The target was an archaeal fumarate hydratase, or possibly one domain of it, an enzyme that interconverts fumarate and malate. The site was a surface of strands and loops with a helix at one edge, and the binder was a helical minibinder of 73 residues.

Target sequence: MAVRLRTPLGEEDILTLRAGDVVHLSGTVYTARDSAHRKILELAGKGELPLDLEGAVIYHCGPVVRKGCGGYEVVSAGPTTSARMNRYLEGILPLGVRGIIGKGGMNPAPFKGRAVYFAFTGGAGSLAAKSIKKVREVLWLDELGTPEAVWVLEVEDFPLLVAIDANGSSLYGR

Starting binder: EDDDDDDDDEGDDDYNDLMVELMRLIREFVKSGSKKETRIVLEMLLDIFEGSDNPESLRRAKEELEELLEELN

Computed backbone of the complex, before any changes:
Amino acid sequence: MAVRLRTPLGEEDILTLRAGDVVHLSGTVYTARDSAHRKILELAGKGELPLDLEGAVIYHCGPVVRKGCGGYEVVSAGPTTSARMNRYLEGILPLGVRGIIGKGGMNPAPFKGRAVYFAFTGGAGSLAAKSIKKVREVLWLDELGTPEAVWVLEVEDFPLLVAIDANGSSLYGR
Amino acid sequence: EDDDDDDDDEGDDDYNDLMVELMRLIREFVKSGSKKETRIVLEMLLDIFEGSDNPESLRRAKEELEELLEELN
């Protein structure tokens, strides 16, 4: 049976999850790729970050978006390769981030005691788009462009697999 | 035998134990889950394991995952 999770994630949430758990995630999720991570870390270092990332879940994703009458709609939201973001983990996790969604895995050591890595790959973009119910806002769209902007998404029952847990176990191996 | 070779690597033993527990959980999930969700989960696992250089236990897990996917069809 799948575990139901709601953002923001608490300490107890991440400490009870185990590699291999199937979860259904609901709440706010933040997309970020390379440029978004750099921007977040730059602004956090200045005390100017306009986001509260305590308990946050970051989704390594450059979504395909369409502008409609009432705002933005996500057309496709498949994950991007997480290994590219390993260099940002030591800066990002201390901001209170407790979950990361991506593909391909990450270095497991930084997650210990702190956060969980969720894998997502099934049918990629269209499945994720079905779970995304609303685009709440977008940050730095003009500066970073569509795939690199931070898209603040509301998701419901987003199916994910715990691949790296906060106890040090990783399905990716060593 | 293969077991003797694996006894010398503490990291492999931990991972092998993880794989045993994972496959136990997956077999239970297959019995109780919807066919659609089960397929999604099995495909996620195979993607996670894609391209990994592996202890023998992972190779066996991948084979079992593929067999489980075939049974869903």
């Amino acid at each position: 049976m799948a575990v139901r999770l709601r953002t923001p994630l608490g300490e107890e949430d991440i400490l009870t999850l185990r590699a291999g758990d199937v979860v259904h995630l609901s709440g706010t999720v933040y997309t970020a790729r390379d440029s978004a991570h750099r921007k977040i870390l730059e602004l956090a270092g200045k005390g100017e970050l306009p986001l509260d990332l305590e308990g946050a879940v970051i989704y390594h994703c450059g979504p395909v978006v369409r502008k409609g009458c009432g705002g933005y709609e996500v057309v496709s939201a498949g994950p991007t390769t997480s290994a590219r973001m390993n260099r940002y983990l030591e800066g990002i996790l201390p901001l209170g981030v407790r979950g990361i969604i991506g593909k391909g895995g990450m270095n497991p050591a930084p997650f210990k005691g702190r956060a969980v890595y969720f894998a997502f790959t099934g049918g990629a973009g269209s499945l994720a788009a079905k779970s995304i119910k609303k685009v709440r806002e977008v940050l730095w769209l003009d500066e970073l462009g569509t795939p690199e902007a931070v898209w603040v998404l509301e998701v419901e029952d987003f199916p994910l697999l715990v691949a790296i847990d906060a106890n040090g176990s990783s399905l990716y191996g060593r | 035998e293969d077991d003797d070779d694996d006894d010398d690597d503490e990291g492999d033993d931990d991972y092998n134990d993880l794989m045993v527990e994972l496959m136990r959980l997956i077999r239970e999930f297959v019995k109780s889950g919807s066919k659609k969700e089960t397929r999604i989960v099995l495909e996620m696992l195979l993607d996670i394991f894609e391209g990994s250089d592996n202890p023998e236990s992972l190779r066996r897990a991948k084979e079992e995952l593929e067999e489980l996917l075939e049974e869903l069809n």

At the start, Tyr15 and Leu18 on the binder's second helix lay against target Leu171. On the third helix, Ile40 met target Leu127, while Met44 and Ile48 covered a hydrophobic patch around target Ala119, Phe120 and Leu161. Each candidate was made from the best design so far, called the parent, and compared with it. However plausible they look, all the structures and binding effects here were computed, not measured.

## Candidate 1: E21R

Introduced into this binder, E21R was a predicted improvement for binding. Position 21, on the second helix, had no steady target contact as either glutamate or arginine, and binder Asp47 lost its packing against target Thr121, so the contacts did not explain the gain. Reversing a charge on a very acidic binder may have helped at longer range. This candidate became the parent.

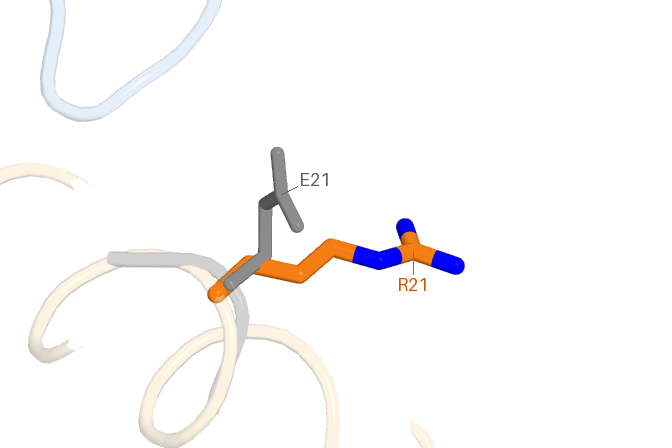
E21R, with the old side chain gray and the new one orange; target residues, blue in close-ups, are too distant to appear here. These views use one predicted model apiece and draw its polar contacts as dashes; only those that persist from model to model count as bonds in the text.

## Candidate 2: L18A

What was modeled in this case was L18A, and it appeared to impair binding severely. Binder Leu18 had rested against target Leu171, and with alanine there the binder could not be placed reliably. A methyl group was probably too small to replace the contact between two leucines. The parent stayed.

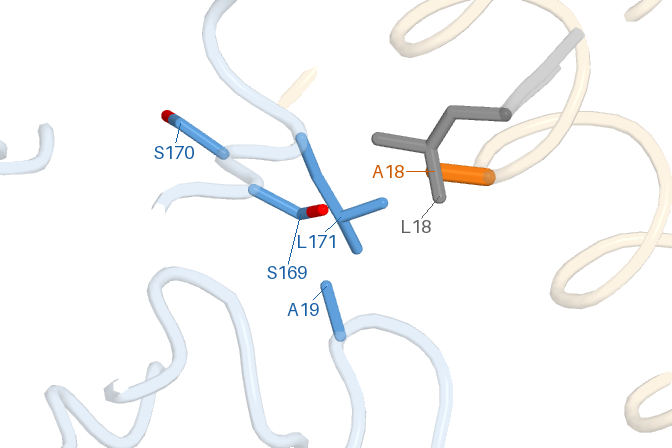
L18A beside target Ala19, Ser169, Ser170 and Leu171.

## Candidate 3: L18A+S34D

The L18A+S34D form was predicted to grip the target far less tightly. Binder Ala18 touched target Ala19 instead of Leu171, and Leu171 also lost its backbone hydrogen bond with binder Tyr15 and its packing with binder Phe49. Loop position 34 of the binder made no steady contact either way. New contacts from binder Asp47 to target Thr121 and binder Ser52 to target Tyr172 evidently did not compensate, and neither change was kept.

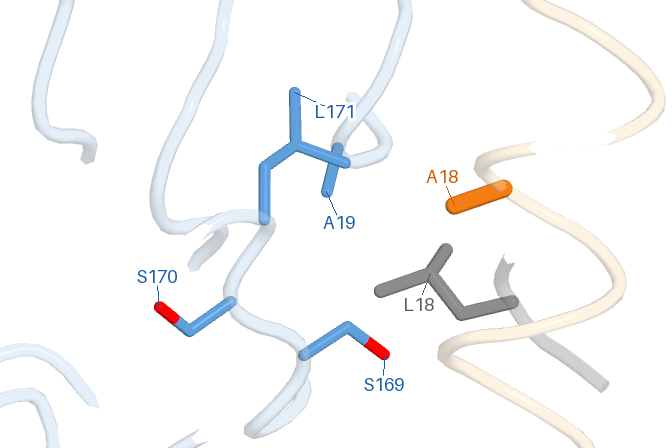
The L18A change, with target Ala19 and Ser169 through Leu171.

## Candidate 4: D8N+L18A

The thing to know about D8N+L18A is that it greatly weakened the predicted interaction. No dependable bound arrangement emerged. Binder Asp8, on the first helix, had made no lasting target contact, so the likelier cause was again the loss of Leu18, which had been just as damaging alone. The pair was dropped.

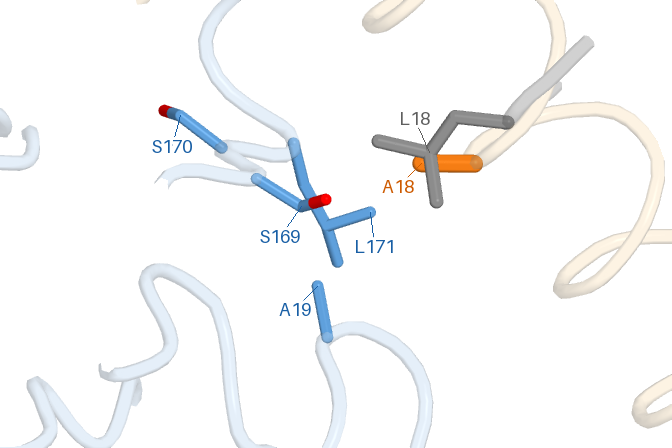
Target Ala19, Ser169, Ser170 and Leu171 around L18A.

## Candidate 5: L22V+M44I

The L22V+M44I variant was a stronger predicted binder than the parent. Position 22, on the second helix, only grazed the target before and after. At binder position 44, isoleucine kept methionine's contacts with target Phe120, Thr121 and Leu161 and traded Leu160 for Ala119. Binder Arg21 gained a salt bridge to target Asp21 and binder Asp47 a hydrogen bond to target Thr121, while binder Phe49 left target Leu171.

A stiffer, branched side chain may have suited the hydrophobic patch, though neither change was tested alone. Both were carried forward.

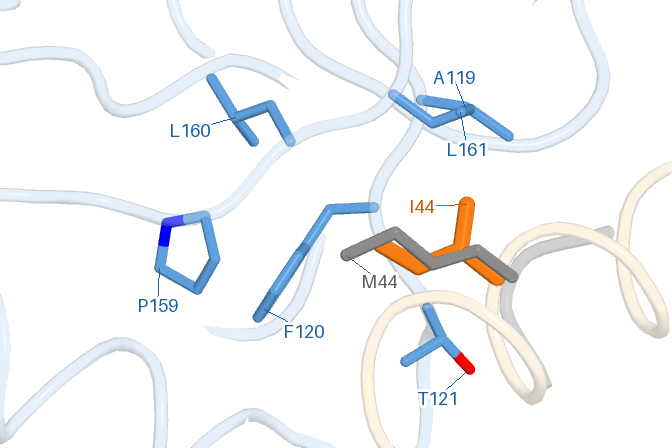
M44I among target Ala119, Phe120, Thr121, Leu160 and Leu161.

## Candidate 6: Y15I+I44Y

Introduced together, Y15I+I44Y was a major setback for predicted binding. The binder no longer had a convincing position on the target. Its Tyr15 had hydrogen-bonded to the backbone of target Leu171, which an isoleucine side chain cannot do, and tyrosine may have been too bulky where Ile44 had met target Ala119, Phe120 and Leu161. Either could have been responsible, and both were discarded.

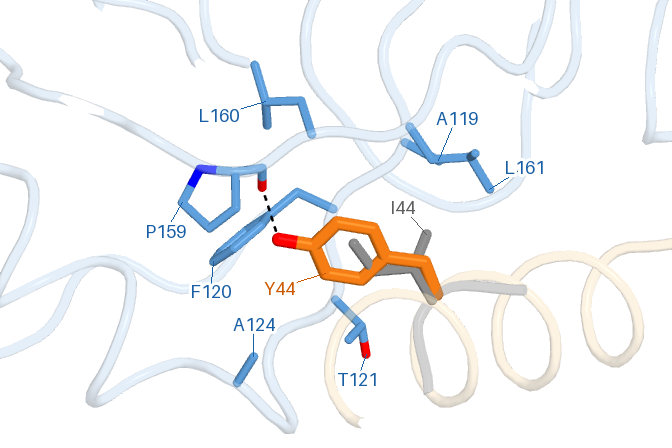
I44Y with target Ala119 through Thr121, Ala124 and Pro159 through Leu161.

## Candidate 7: I40A

Modeled on its own, I40A appeared to impair binding. Binder Ile40 had packed against target Leu127 and Pro159, whereas alanine only brushed Leu127. The hydrogen bond from binder Asp47 to target Thr121 also disappeared. This part of the third helix seemed to need a larger hydrophobic side chain to reach the target, so Ile40 stayed.

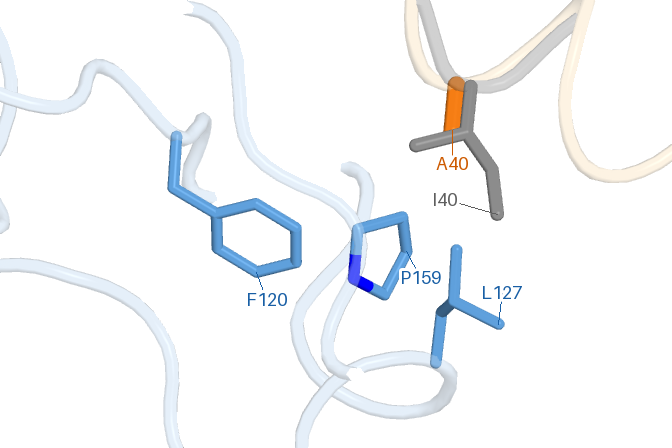
I40A facing target Phe120, Leu127 and Pro159.

## Candidate 8: L18F+E43M

The L18F+E43M form was computed to hold the target less tightly. Binder Phe18 reached target Ser169 as well as Leu171, and Met43, on the third helix, lay against target Thr121 and Gly123 where glutamate had hardly made contact. However, binder Tyr15 stopped packing against target Leu171, and binder Arg21 lost its salt bridge to target Asp21, along with its closeness to the like-charged target Arg18. The larger ring may have displaced its neighbors, but its effect could not be separated from that of Met43. Neither was kept.

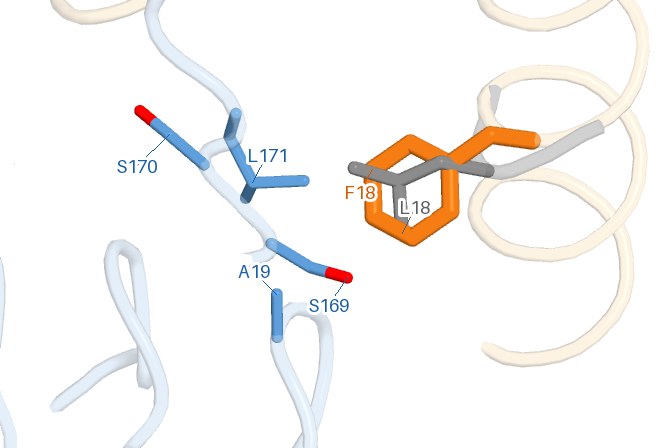
L18F near target Ala19, Ser169, Ser170 and Leu171.

## Candidate 9: V22K+V41A

The main point about V22K+V41A is that it sharply weakened the modeled interaction. No trustworthy complex was obtained. In the parent, binder Val22 had skimmed target Ala19, Gly20 and Leu171, and binder Val41 had leaned on the target's own Val22. Lysine may have forced a charge into a tight, nonpolar space, while alanine probably gave up useful packing. The parent was retained.

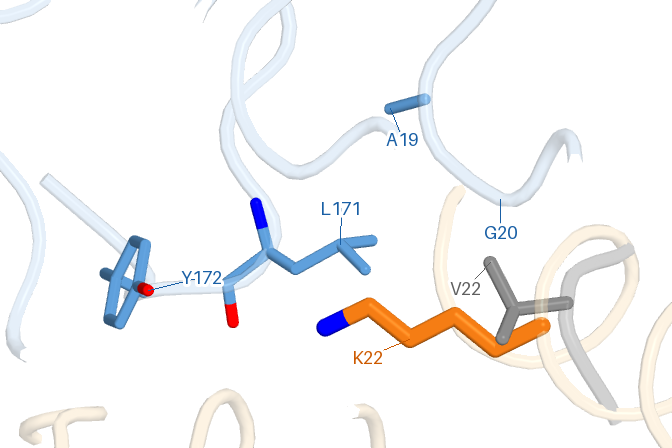
V22K laid onto the parent's pose, with target Ala19, Gly20, Leu171 and Tyr172.

## Candidate 10: D47E+G51S

The D47E+G51S variant was expected to be a stronger binder than the parent. Both positions lay on the third helix. Glu47 kept the hydrogen bond to target Thr121, packed against that residue and added a hydrogen bond to the backbone of target Gly122, plausibly thanks to its extra methylene.

Ser51 met target Tyr172, where glycine had made no steady contact. In the binder's following loop, Ser52 also settled against that tyrosine, and Asp53 formed a backbone-to-backbone hydrogen bond with it. The credit could not be divided, and both changes entered the parent.

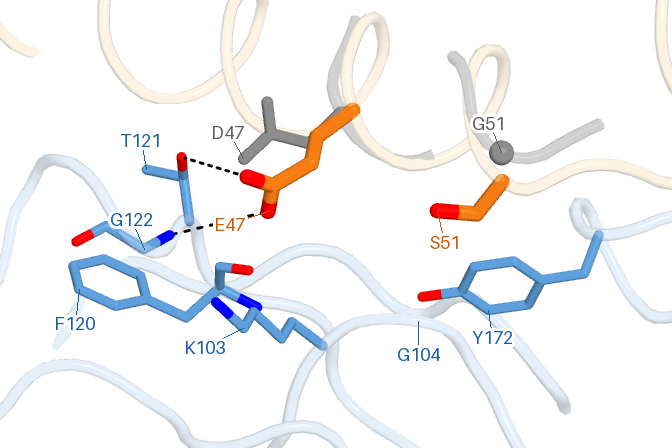
D47E+G51S with target Lys103, Gly104, Phe120, Thr121, Gly122 and Tyr172.

## Candidate 11: E37A+L45I

Introduced into the new parent, E37A+L45I was a predicted setback. Glu37, on the binder's third helix, had both hydrogen-bonded to and packed against target His24, which alanine scarcely reached. Binder position 45 kept its contact with target Leu161. Elsewhere, binder Ile40 gained target Phe120 and binder Ser52 lost target Tyr172. The missing hydrogen bond was a reasonable suspect, though unproven, and the pair was set aside.

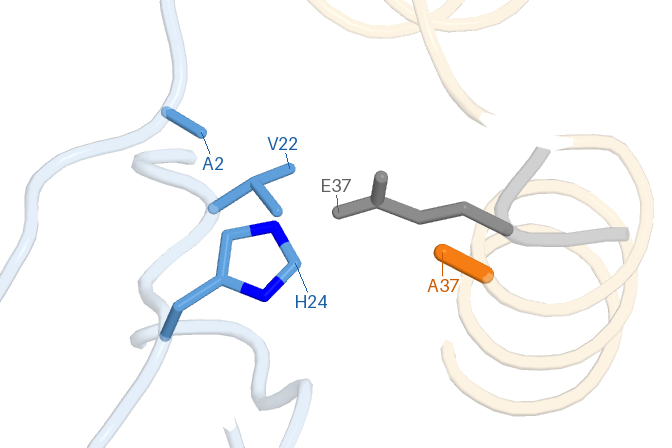
E37A beside target Ala2, Val22 and His24.

## Candidate 12: L25P+I48W

What was modeled here was L25P+I48W, and it appeared to damage binding badly. The binder's placement became uncertain. Its Leu25 had only light contact with target Gly20, but proline tends to break helices and could have distorted the second one. Binder Ile48 had nestled among target Ala119, Leu161, Leu171 and Tyr172, where tryptophan may not have fitted. Neither change went forward.

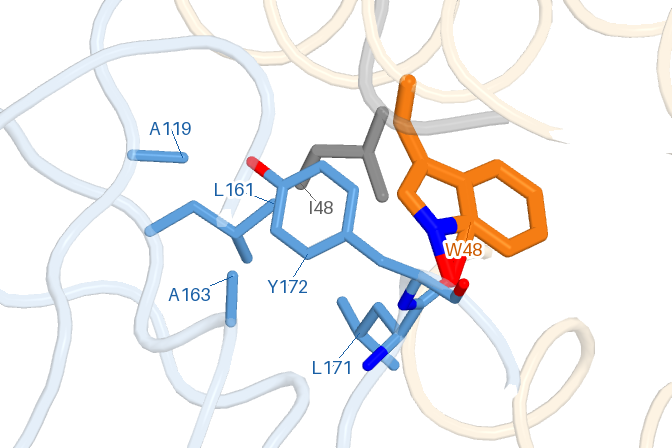
I48W among target Ala119, Leu161, Ala163, Leu171 and Tyr172.

## Candidate 13: D8V+D53E

The D8V+D53E form was predicted to grip the target about as tightly as the parent. Binder position 8 still had no steady contact. In the binder's loop, Glu53 kept the backbone hydrogen bond to target Tyr172, which needs no particular side chain, and added packing against target Arg174 without evident benefit. The parent stayed.

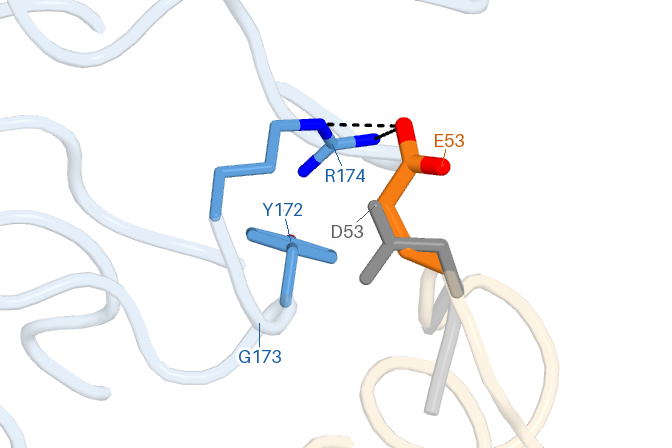
D53E alongside target Tyr172, Gly173 and Arg174.

## Candidate 14: L18A

The thing to know about L18A in this parent is that it again greatly weakened the computed interaction. Alanine hardly reached target Leu171, and a new contact between binder Val22 and target Gly20 did not make up for it. The gains elsewhere had apparently not reduced the need for Leu18, which was retained.

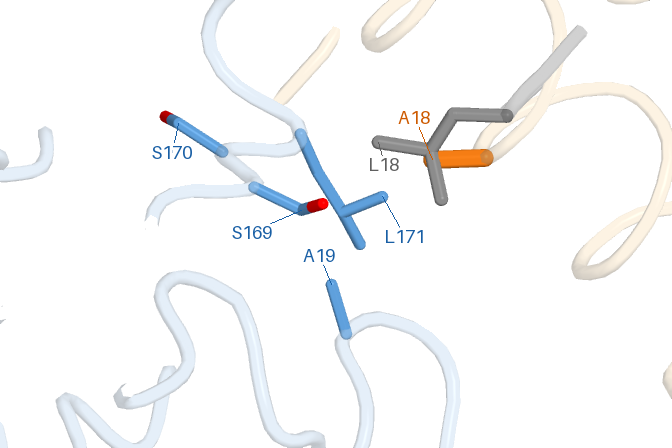
L18A shown with target Leu171, Ser170, Ser169 and Ala19.

## Candidate 15: Y15H+E37L

The Y15H+E37L variant was a weaker predicted binder than the parent. The shorter His15 still touched target Gly173 but lost tyrosine's packing and hydrogen bond with target Leu171. Leu37 lay against target His24 and Pro159 but could not replace glutamate's hydrogen bond, and binder Ser52 came away from target Tyr172. Added nonpolar contact seemed a poor trade for these interactions, and both changes were dropped.

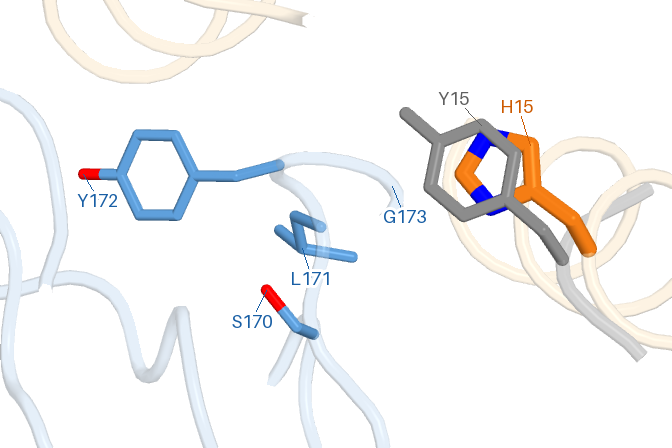
Y15H next to target Ser170, Leu171, Tyr172 and Gly173.

## Candidate 16: M19I

Introduced into the second helix, M19I was an improvement for predicted binding. Methionine had packed against target Leu171, whereas isoleucine only grazed it. Binder Val22 gained contact with target Gly20, and binder Ile44 lost contact with target Leu161. These contacts did not explain the gain, although the helix may have seated a little differently. M19I joined the parent.

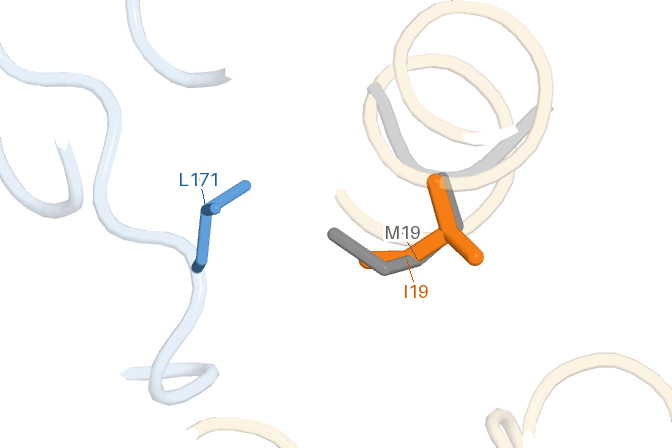
M19I beside target Leu171.

## Candidate 17: D12N

The change modeled in this case was D12N, and it appeared to leave binding unaffected. Asp12, on the binder's second helix, had formed a salt bridge with target Arg174 in the starting design, but it had no steady contact in this parent, and neither did asparagine. Removing the charge therefore probably cost little. The change was not adopted.

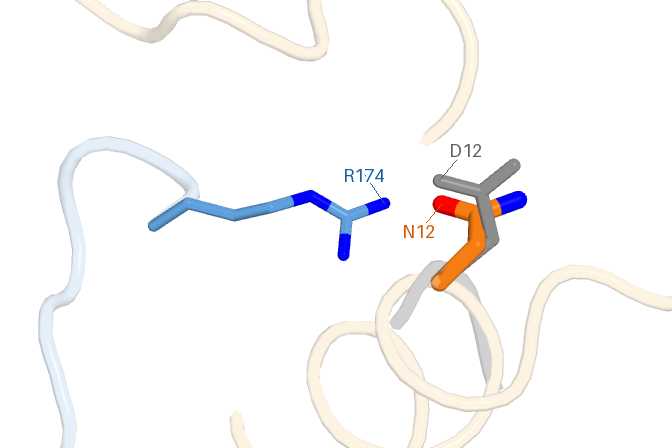
D12N with target Arg174.

## Candidate 18: I40L+E63R

The I40L+E63R form held the target about as tightly as the parent in the prediction. Binder Leu40 kept target Leu127 and added Phe120 and Pro159, and binder Ile44 regained target Leu161. Position 63, on the fourth helix, made no steady contact either way. Leucine seemed an adequate substitute for isoleucine, but the extra contacts brought no clear gain, and the parent stayed.

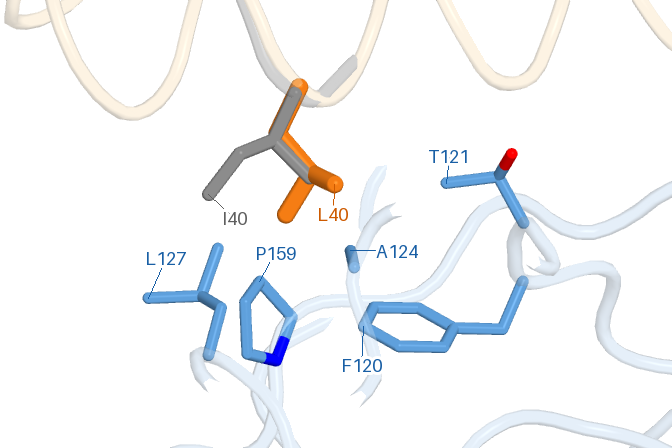
I40L with target Phe120, Thr121, Ala124, Leu127 and Pro159.

## The resulting design

The best design was candidate 16, carrying M19I+E21R+L22V+M44I+D47E+G51S. It was predicted to bind far better than the starting design, and its interface was modeled with confidence.

Final binder: EDDDDDDDDEGDDDYNDLIVRVMRLIREFVKSGSKKETRIVLEILLEIFESSDNPESLRRAKEELEELLEELN

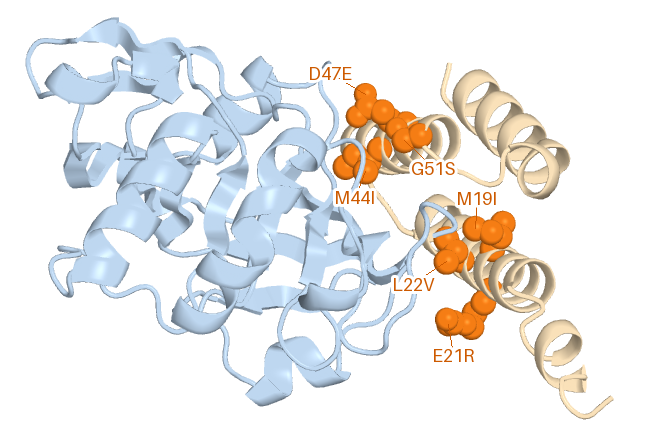
The final complex, with the target pale blue, the binder pale orange and the side chains that differ from the start as orange spheres.

Against this target, the predictions favored a core of medium-sized aliphatic side chains. The clearest case was binder Leu18 against target Leu171. Alongside it were isoleucine or leucine at binder position 40 against target Leu127, Ile44 over target Ala119 through Thr121, and Ile48 between target Ala119, Leu171 and Tyr172. Binder Phe29 and Val41 covered target Val22.

Around that core, they favored side chains long enough to make hydrogen bonds: binder Tyr15 to the backbone of target Leu171, Glu37 to target His24, and Glu47 to target Thr121 and Gly122. A small Ser51 and the following binder loop lay along target Tyr172 through Arg174. The evidence for these came from paired changes, whereas binder Ile19 and Arg21 each helped alone, for unclear reasons.

The predictions argued most directly against alanine at binder positions 18 and 40. With less certainty, since the changes came in pairs, they also disfavored aromatic rings at 18, 44 and 48, lysine at 22, proline at 25, alanine at 41, and giving up the hydrogen bonds at 15 and 37.